# Fitting a nanobody to the baseplate protein GpW

The nanobody covers a patch made of a strand edge, the side of a helix and a neighbouring cluster of hydrophobic side chains. This surface belongs to the target, baseplate assembly protein GpW from an Enterobacterales prophage.

Target sequence: MSTGYTGMNHAGYGTLTDIDHLNQSITDIILTPEGSRVMRREYGSNLPALLDSPANEITRLRCMSAAVIAITRWEPRVAINSVDLTWRNNGSAVLSMSYLIVSTMQSASISVDIQGGKDADN

Starting nanobody: QVQLVETGGGLVQAGGSLRLSCVASGGLSSNTVVGWFRQAPGKERDFVAGINGLNDGAYYQDSVKGRFTISRDNAKNTVYLQMNSLKPEDTAVYYCKAVRLNVFKIGPPKEVWGRGTLVTVSS

Co-folded model of the target and the binder:
């Protein structure tokens, strides 16, 4: 049960699923560059910065490792089962993950589009 | 294959304590999440507590927080559930579940359940 977004004292709202809240958190961690928050400089991941590197296998492995490190550190409610990164032509990438929700031991998955800092038109 | 065997169940009076053990015959790696579930008569199997092997992070259902403690002994390939201040509503068959994660390999996680151990808490 998500205590931050459910059990709402708000009239008329249904309960958001725990998976939606987990996926929002995972997405935020991945897309937030480390050092970009004033009061929590370690929060986030190194993926945005790594996408400035050439799209090769070494960078791919570094991005996958960075995702595992960041999610393990900042989202303790999930345990990552698998991670895969696929390059796109424009310097962006798709990060695909499957994970276990620790409190239910059920599996879930997410795909995150990660922009590498260039416009798609280049 | 990993096989799980639960022990430690039994009959206990309200307010008492029991310690359940879950022994994994195939070993427990740091990539394995272990949890306890329980099923009371006429109800669905519910999560009780879980432990992540990577960081020893523990999660508990709200109704057992402060009374139950999950722990892991990697040398013995065993996960324990210490149950204190037991109540009649804790009466159930308790099951151990292990899920082994792949991390960088593609594929579904490997799940296994134990056979269960009965805990009866009398008033």
């Amino acid at each position: 049960m998500s205590t931050g977004y459910t059990g709402m004292n708000h009239a008329g709202y249904g309960t958001l699923t725990d998976i939606d809240h987990l996926n929002q958190s995972i997405t935020d961690i991945i897309l937030t560059p480390e050092g970009s928050r004033v009061m929590r400089r370690e929060y986030g991941s190194n993926l945005p910065a790594l996408l400035d590197s050439p799209a090769n296998e070494i960078t791919r492995l570094r991005c996958m490792s960075a995702a595992v490190i960041a999610i393990t550190r900042w989202e303790p409610r999930v345990a990552i089962n698998s991670v895969d990164l696929t390059w796109r032509n424009n310097g962006s990438a798709v990060l695909s993950m499957s994970y276990l929700i620790v409190s239910t031991m059920q599996s879930a998955s997410i795909s995150v589009d990660i922009q590498g800092g260039k416009d798609a038109d280049n | 294959q990993v096989q799980l065997v639960e022990t430690g169940g039994g009959l206990v009076q309200a307010g008492g304590s029991l310690r359940l053990s879950c022994v994994a015959s195939g070993g427990l790696s740091s990539n394995t999440v272990v949890g306890w579930f329980r099923q009371a008569p006429g109800k669905e199997r519910d999560f009780v507590a879980g432990i992540n092997g990577l960081n020893d992070g523990a999660y508990y259902q709200d109704s057992v927080k402060g009374r139950f403690t999950i722990s892991r002994d990697n040398a013995k390939n065993t996960v324990y559930l210490q149950m204190n201040s037991l109540k009649p509503e804790d009466t159930a068959v308790y099951y151990c579940k292990a899920v082994r994660l792949n991390v960088f390999k593609i594929g579904p996680p490997k799940e296994v359940w134990g056979r269960g151990t009965l805990v009866t808490v009398s008033s």

Each structure and effect reported here comes from a computational prediction of the interface, with nothing measured. Residues are numbered sequentially along each chain, without an antibody numbering scheme.

At the start, the binder's CDR3 loop lies along the strand edge, where its N102 and V103 make backbone hydrogen bonds with the target's N81–V83 stretch. On either side, binder L101 rests against target A79, N81 and L100, and binder F104 reaches the helix. The binder's V33, F37, K97 and V99 gather around target M105. This starting design is the first lead.

## 1. F104Y

What happens when binder F104 gains a hydroxyl group through F104Y? The predicted effect is neutral, so the starting design stays the current lead.

Tyrosine keeps phenylalanine's contacts with target S65, V68 and V83 but loses target M64. New contacts appear elsewhere, including binder L101 with target I80. The shared aromatic ring probably explains the tolerance.

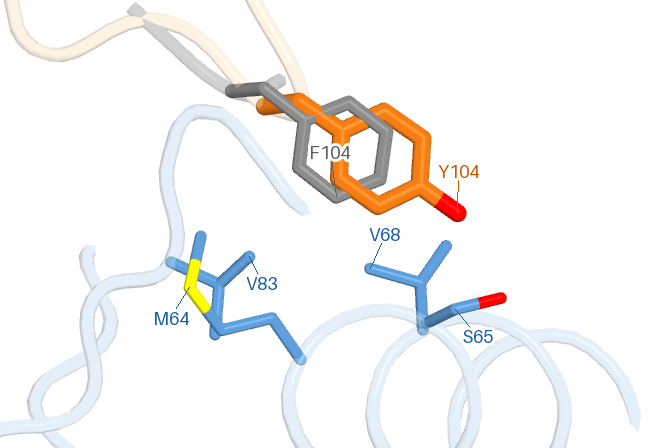
F104Y beside target M64, S65, V68 and V83, with the old side chain gray, the new one orange and target residues blue. Throughout, dashed lines are the polar contacts of just the one model drawn; the text goes by what most predictions agree on, which may be fewer bonds.

## 2. G35A/F104T

How does the binder respond to G35A in CDR1 together with F104T? The predicted effect is negative, and neither swap is kept.

Binder position 35 only grazes target M105, as glycine or alanine. Threonine at 104 has no stable partner, probably being too short to span the hydrophobic surface that phenylalanine covers. Binder N102 also loses its backbone pairing with target N81. This points toward F104T, although neither swap is tested alone.

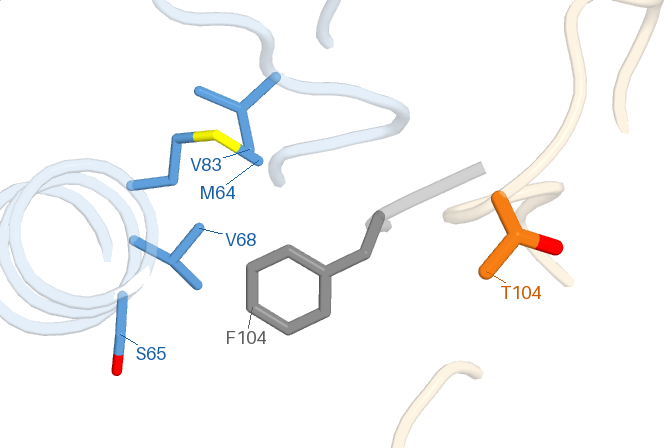
F104T with target M64, S65, V68 and V83.

## 3. F104L/G107W

What comes of F104L/G107W, both in CDR3? The pair has a strongly negative predicted effect and is dropped.

In the current lead, F104 lies against the helix and the backbone of G107 hydrogen-bonds to target N81. The new design cannot be placed reliably, so its contacts offer no explanation. Losing the ring or crowding the loop with tryptophan could each contribute.

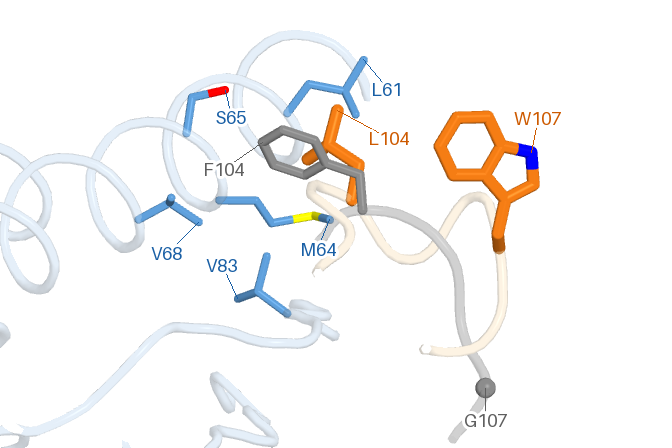
F104L/G107W with target L61, M64, S65, V68 and V83.

## 4. L101M/N102Y

How do the adjacent CDR3 swaps L101M/N102Y fare? Their predicted effect is negative, leaving the current lead in place.

Both original residues meet target N81, the leucine through packing and the asparagine through backbone and side-chain hydrogen bonds. Methionine is more flexible and tyrosine much bulkier, but the modelled complex is too uncertain to show which matters.

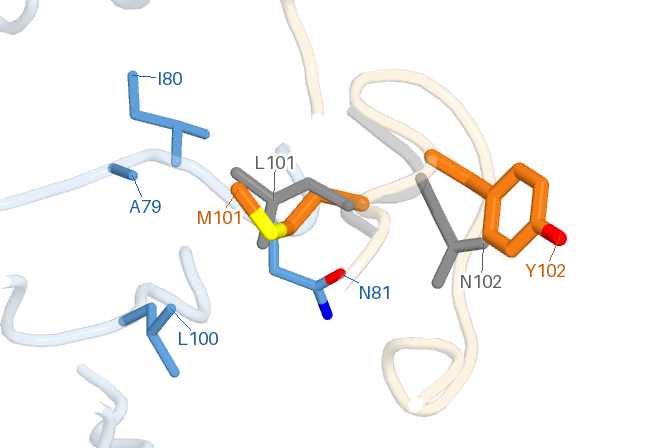
L101M/N102Y near target A79, I80, N81 and L100.

## 5. Y59V/V103F

What if Y59V removes a ring from CDR2 while V103F adds one to CDR3? The predicted effect is positive, and this design becomes the current lead.

Binder Y59 touches target R77 and V102 and hydrogen-bonds to the backbone of target P76, whereas valine simply leans on that proline. Binder F103 preserves the backbone pairing with target N81 and V83 and takes over target V68 from binder F104. Elsewhere, binder L54 meets target T72, and the backbone of binder K105 bonds to target S82. Either swap could supply the gain.

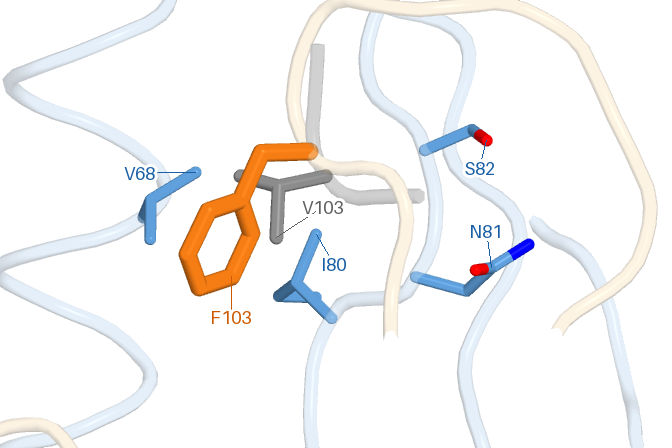
V103F beside target V68, I80, N81 and S82.

## 6. F103L

What does F103L do to the newly changed CDR3 position? Its predicted effect is positive, so the current lead now carries Y59V/V103L relative to the start.

Leucine gives up the ring's contact with target V68 while retaining the backbone pairing. Binder V33 gains target V102, and binder N55 gains target T72. A smaller side chain may let the rest of the nanobody settle more favorably.

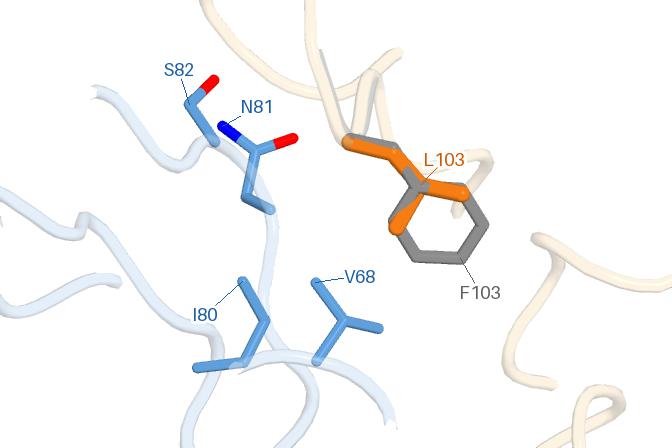
F103L beside target V68, I80, N81 and S82.

## 7. L101P

How does CDR3 take the swap L101P? The predicted effect is strongly negative, and leucine stays.

Proline still touches target N81 but no longer reaches target A79 or L100. The hydrogen bonds from binder N102's side chain to target N81 and from binder K105 to target S82 also disappear. Leucine likely provides a hydrophobic anchor that positions the residues after it.

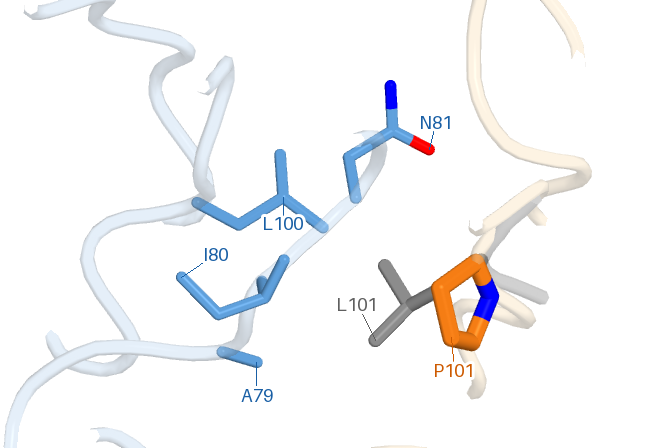
L101P among target A79, I80, N81 and L100.

## 8. N52Y/F104M

What follows from pairing N52Y in CDR2 with F104M? A large negative effect is predicted, so both are discarded.

Binder N52 only brushes the target, while tyrosine sits against target A79. Methionine at 104 keeps target M64 and V83 but loses target S65, and binder N102 loses its backbone pairing and side-chain bond with target N81. A flexible chain may brace the loop less well than a ring, though N52Y could share responsibility.

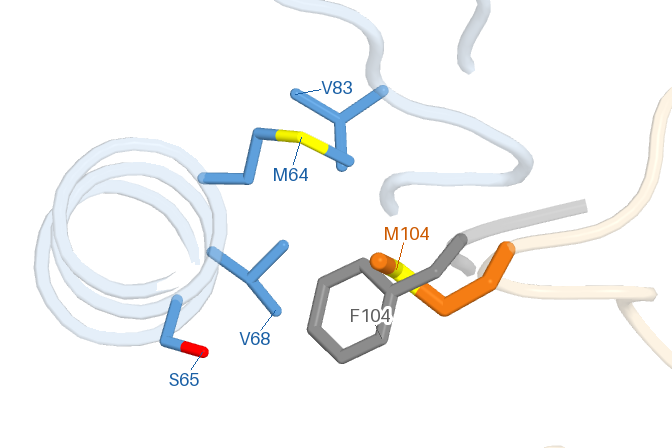
F104M with target M64, S65, V68 and V83.

## 9. F104N

What happens with a small polar residue here, through F104N alone? The swap is strongly negative in the prediction, and the current lead stands.

Asparagine hydrogen-bonds to the backbone of target V83 but surrenders the ring's packing against target M64, S65 and V83. Backbone pairing also frays at binder N102 and L103. The new polar bond appears to be poor compensation for a buried hydrophobic ring.

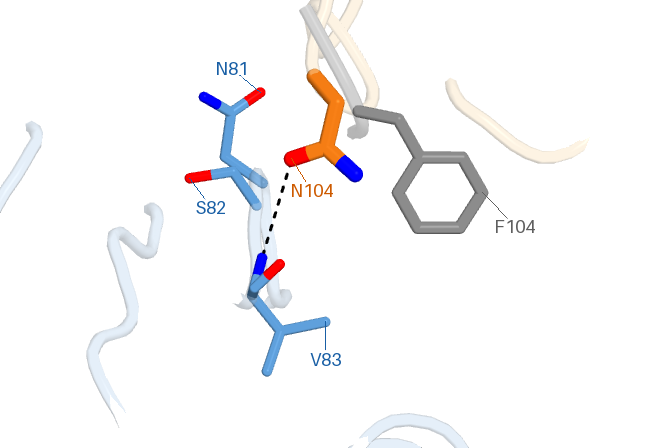
F104N near target N81, S82 and V83, with the old binder overlaid on the new pose.

## 10. V59Y/L101P

How does V59Y/L101P behave, restoring the CDR2 tyrosine alongside the CDR3 proline? Its predicted effect is strongly negative, and it is set aside.

Binder Y59 touches target R77, V102 and S103, where valine touches target P76 and V102. Proline again loses target A79 and L100, along with the same nearby hydrogen bonds. Design 7 suggests that L101P is enough to explain the drop, and tyrosine does not rescue it.

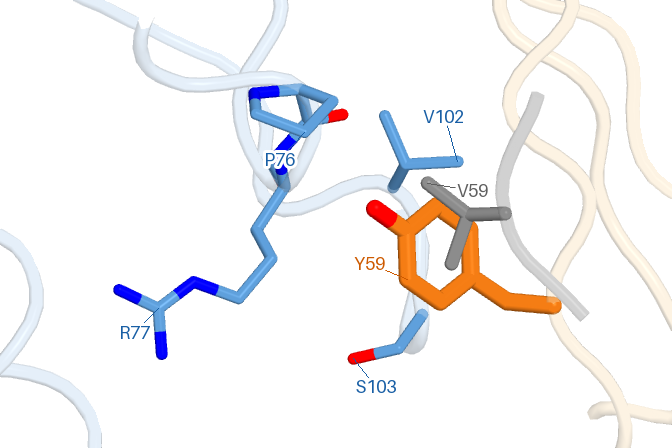
V59Y beside target P76, R77, V102 and S103.

## 11. V99R/L103Y

What do the larger CDR3 side chains of V99R/L103Y bring? They bring a strongly negative predicted effect, and neither carries forward.

Arginine, like valine, contacts target L100. Tyrosine keeps the backbone pairing and adds target V68 and I80. However, binder V33 leaves target L100, and the bonds from binder N102's side chain and K105's backbone vanish. Charge beside a hydrophobic patch, or bulk beside the strand, may disturb the fit.

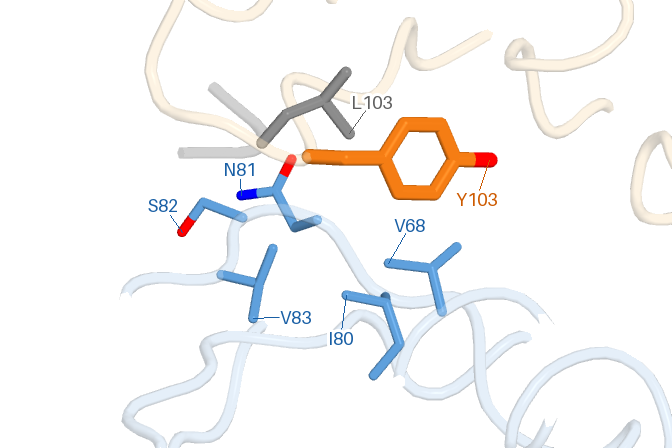
L103Y with target V68, I80, N81, S82 and V83.

## 12. L101I

Does it matter if L101I exchanges leucine for its isomer? It does: the predicted effect is strongly negative, and leucine is retained.

Isoleucine holds target A79 but loses target N81 and L100. Backbone pairing breaks between binder N102 and target N81, and between binder L103 and target V83. Because isoleucine is similarly hydrophobic but branches nearer the backbone, shape is the likely cause.

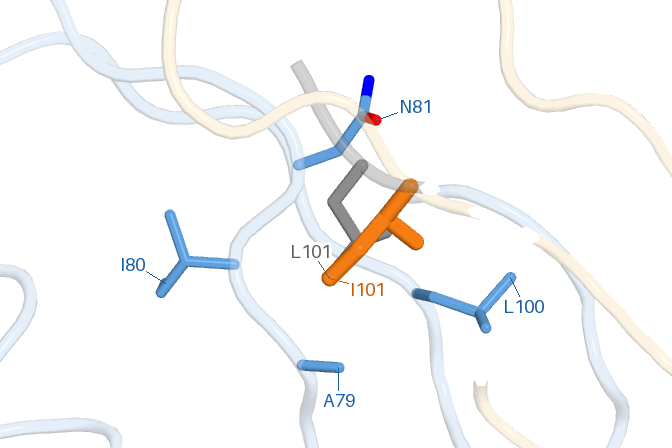
L101I among target A79, I80, N81 and L100.

## 13. N52T/N102P

Where does N52T in CDR2, combined with N102P in CDR3, take the design? The prediction shows a large negative effect, so the current lead is unchanged.

Binder position 52 stays at the fringe of the interface. Proline at 102 lacks both a backbone NH and asparagine's side-chain amide, and the hydrogen bonds to target N81 give way to a glancing contact. Neighbouring bonds to target S82 and V83 go too, making proline the likelier cause.

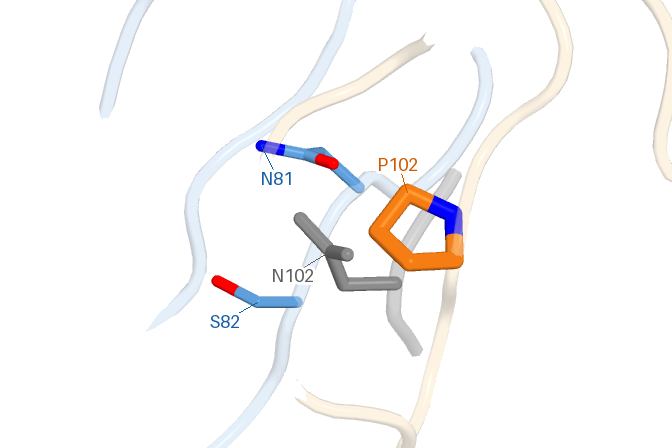
N102P, from N52T/N102P, beside target N81 and S82.

## 14. N55R/P109R

What results when N55R/P109R puts arginine in both CDR2 and CDR3? The predicted effect is strongly negative, and the pair is rejected.

Binder N55 rests on target T72 and bonds to its backbone, whereas R55 finds no lasting contact. Binder R109 trades proline's contact with target N81 for packing against target L100 and hydrogen bonds to target M105 and S107. Meanwhile, binder N102 loses bonds to target N81. The additions apparently cannot offset the losses, and each swap's share is unknown.

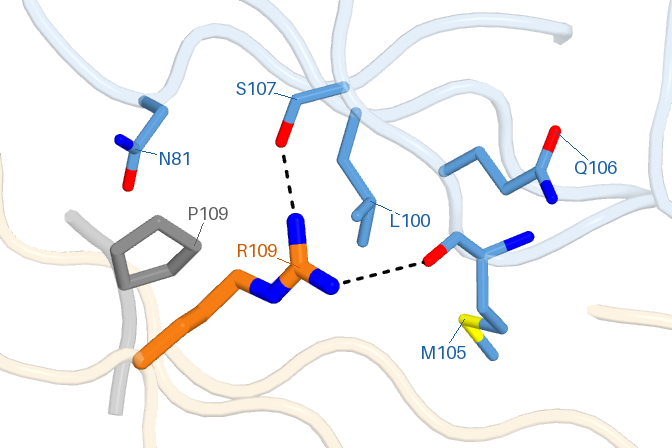
P109R with target N81, L100, M105, Q106 and S107.

## 15. N102P

What does N102P do by itself? Alone, it has a strongly negative predicted effect, and asparagine stays.

Proline again forfeits asparagine's hydrogen bonds to target N81. Binder L103 unpairs from target V83, binder F104 leaves target S65, and binder K105 releases target S82. This swap therefore seems sufficient to explain design 13, probably by disrupting the strand pairing.

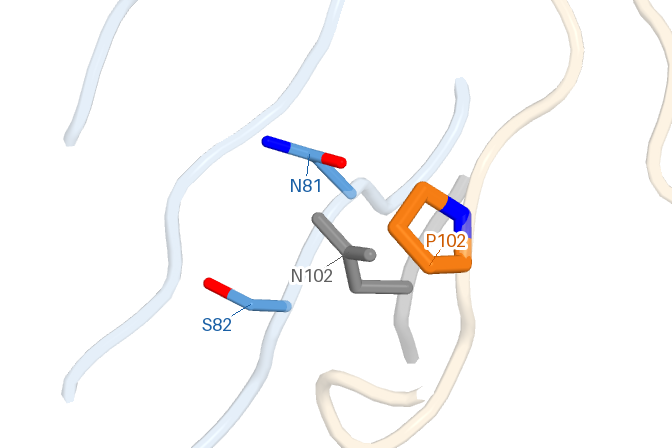
N102P beside target N81 and S82.

## The best design and what GpW wants

The best overall is design 6, carrying Y59V/V103L. Its predicted effect relative to the start is strongly positive, with moderate confidence in the modelled interface.

Final nanobody: QVQLVETGGGLVQAGGSLRLSCVASGGLSSNTVVGWFRQAPGKERDFVAGINGLNDGAVYQDSVKGRFTISRDNAKNTVYLQMNSLKPEDTAVYYCKAVRLNLFKIGPPKEVWGRGTLVTVSS

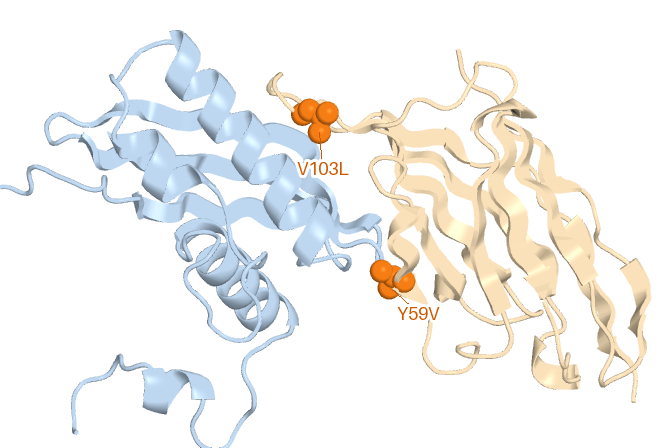
The final complex, with the target pale blue, the binder pale orange and the Y59V/V103L side chains as orange spheres.

The predictions favor a binder whose positions 101–104 hold CDR3 against the target's N81–V83 strand. They favor leucine at 101, spanning target A79, N81 and L100, and asparagine at 102, bonding to target N81 through backbone and side chain. At binder 103, which pairs through its backbone, leucine is preferred to phenylalanine. At binder 104 they favor an aromatic ring against the helix, with phenylalanine and tyrosine about equal in the starting design.

Around this core, the favored design covers target V102, S103 and M105 with binder V33, F37 and F47, and meets target T72 with binder L54 and N55. Valine at binder 59 fits this arrangement, though its own benefit is not isolated.

The predictions disfavor proline at binder 101 or 102, isoleucine at 101 and a small polar residue at 104. The arginine swaps also fare poorly, but appear only in pairs. New contacts tend to be favored only when the hydrogen bonds along the target's strand edge survive.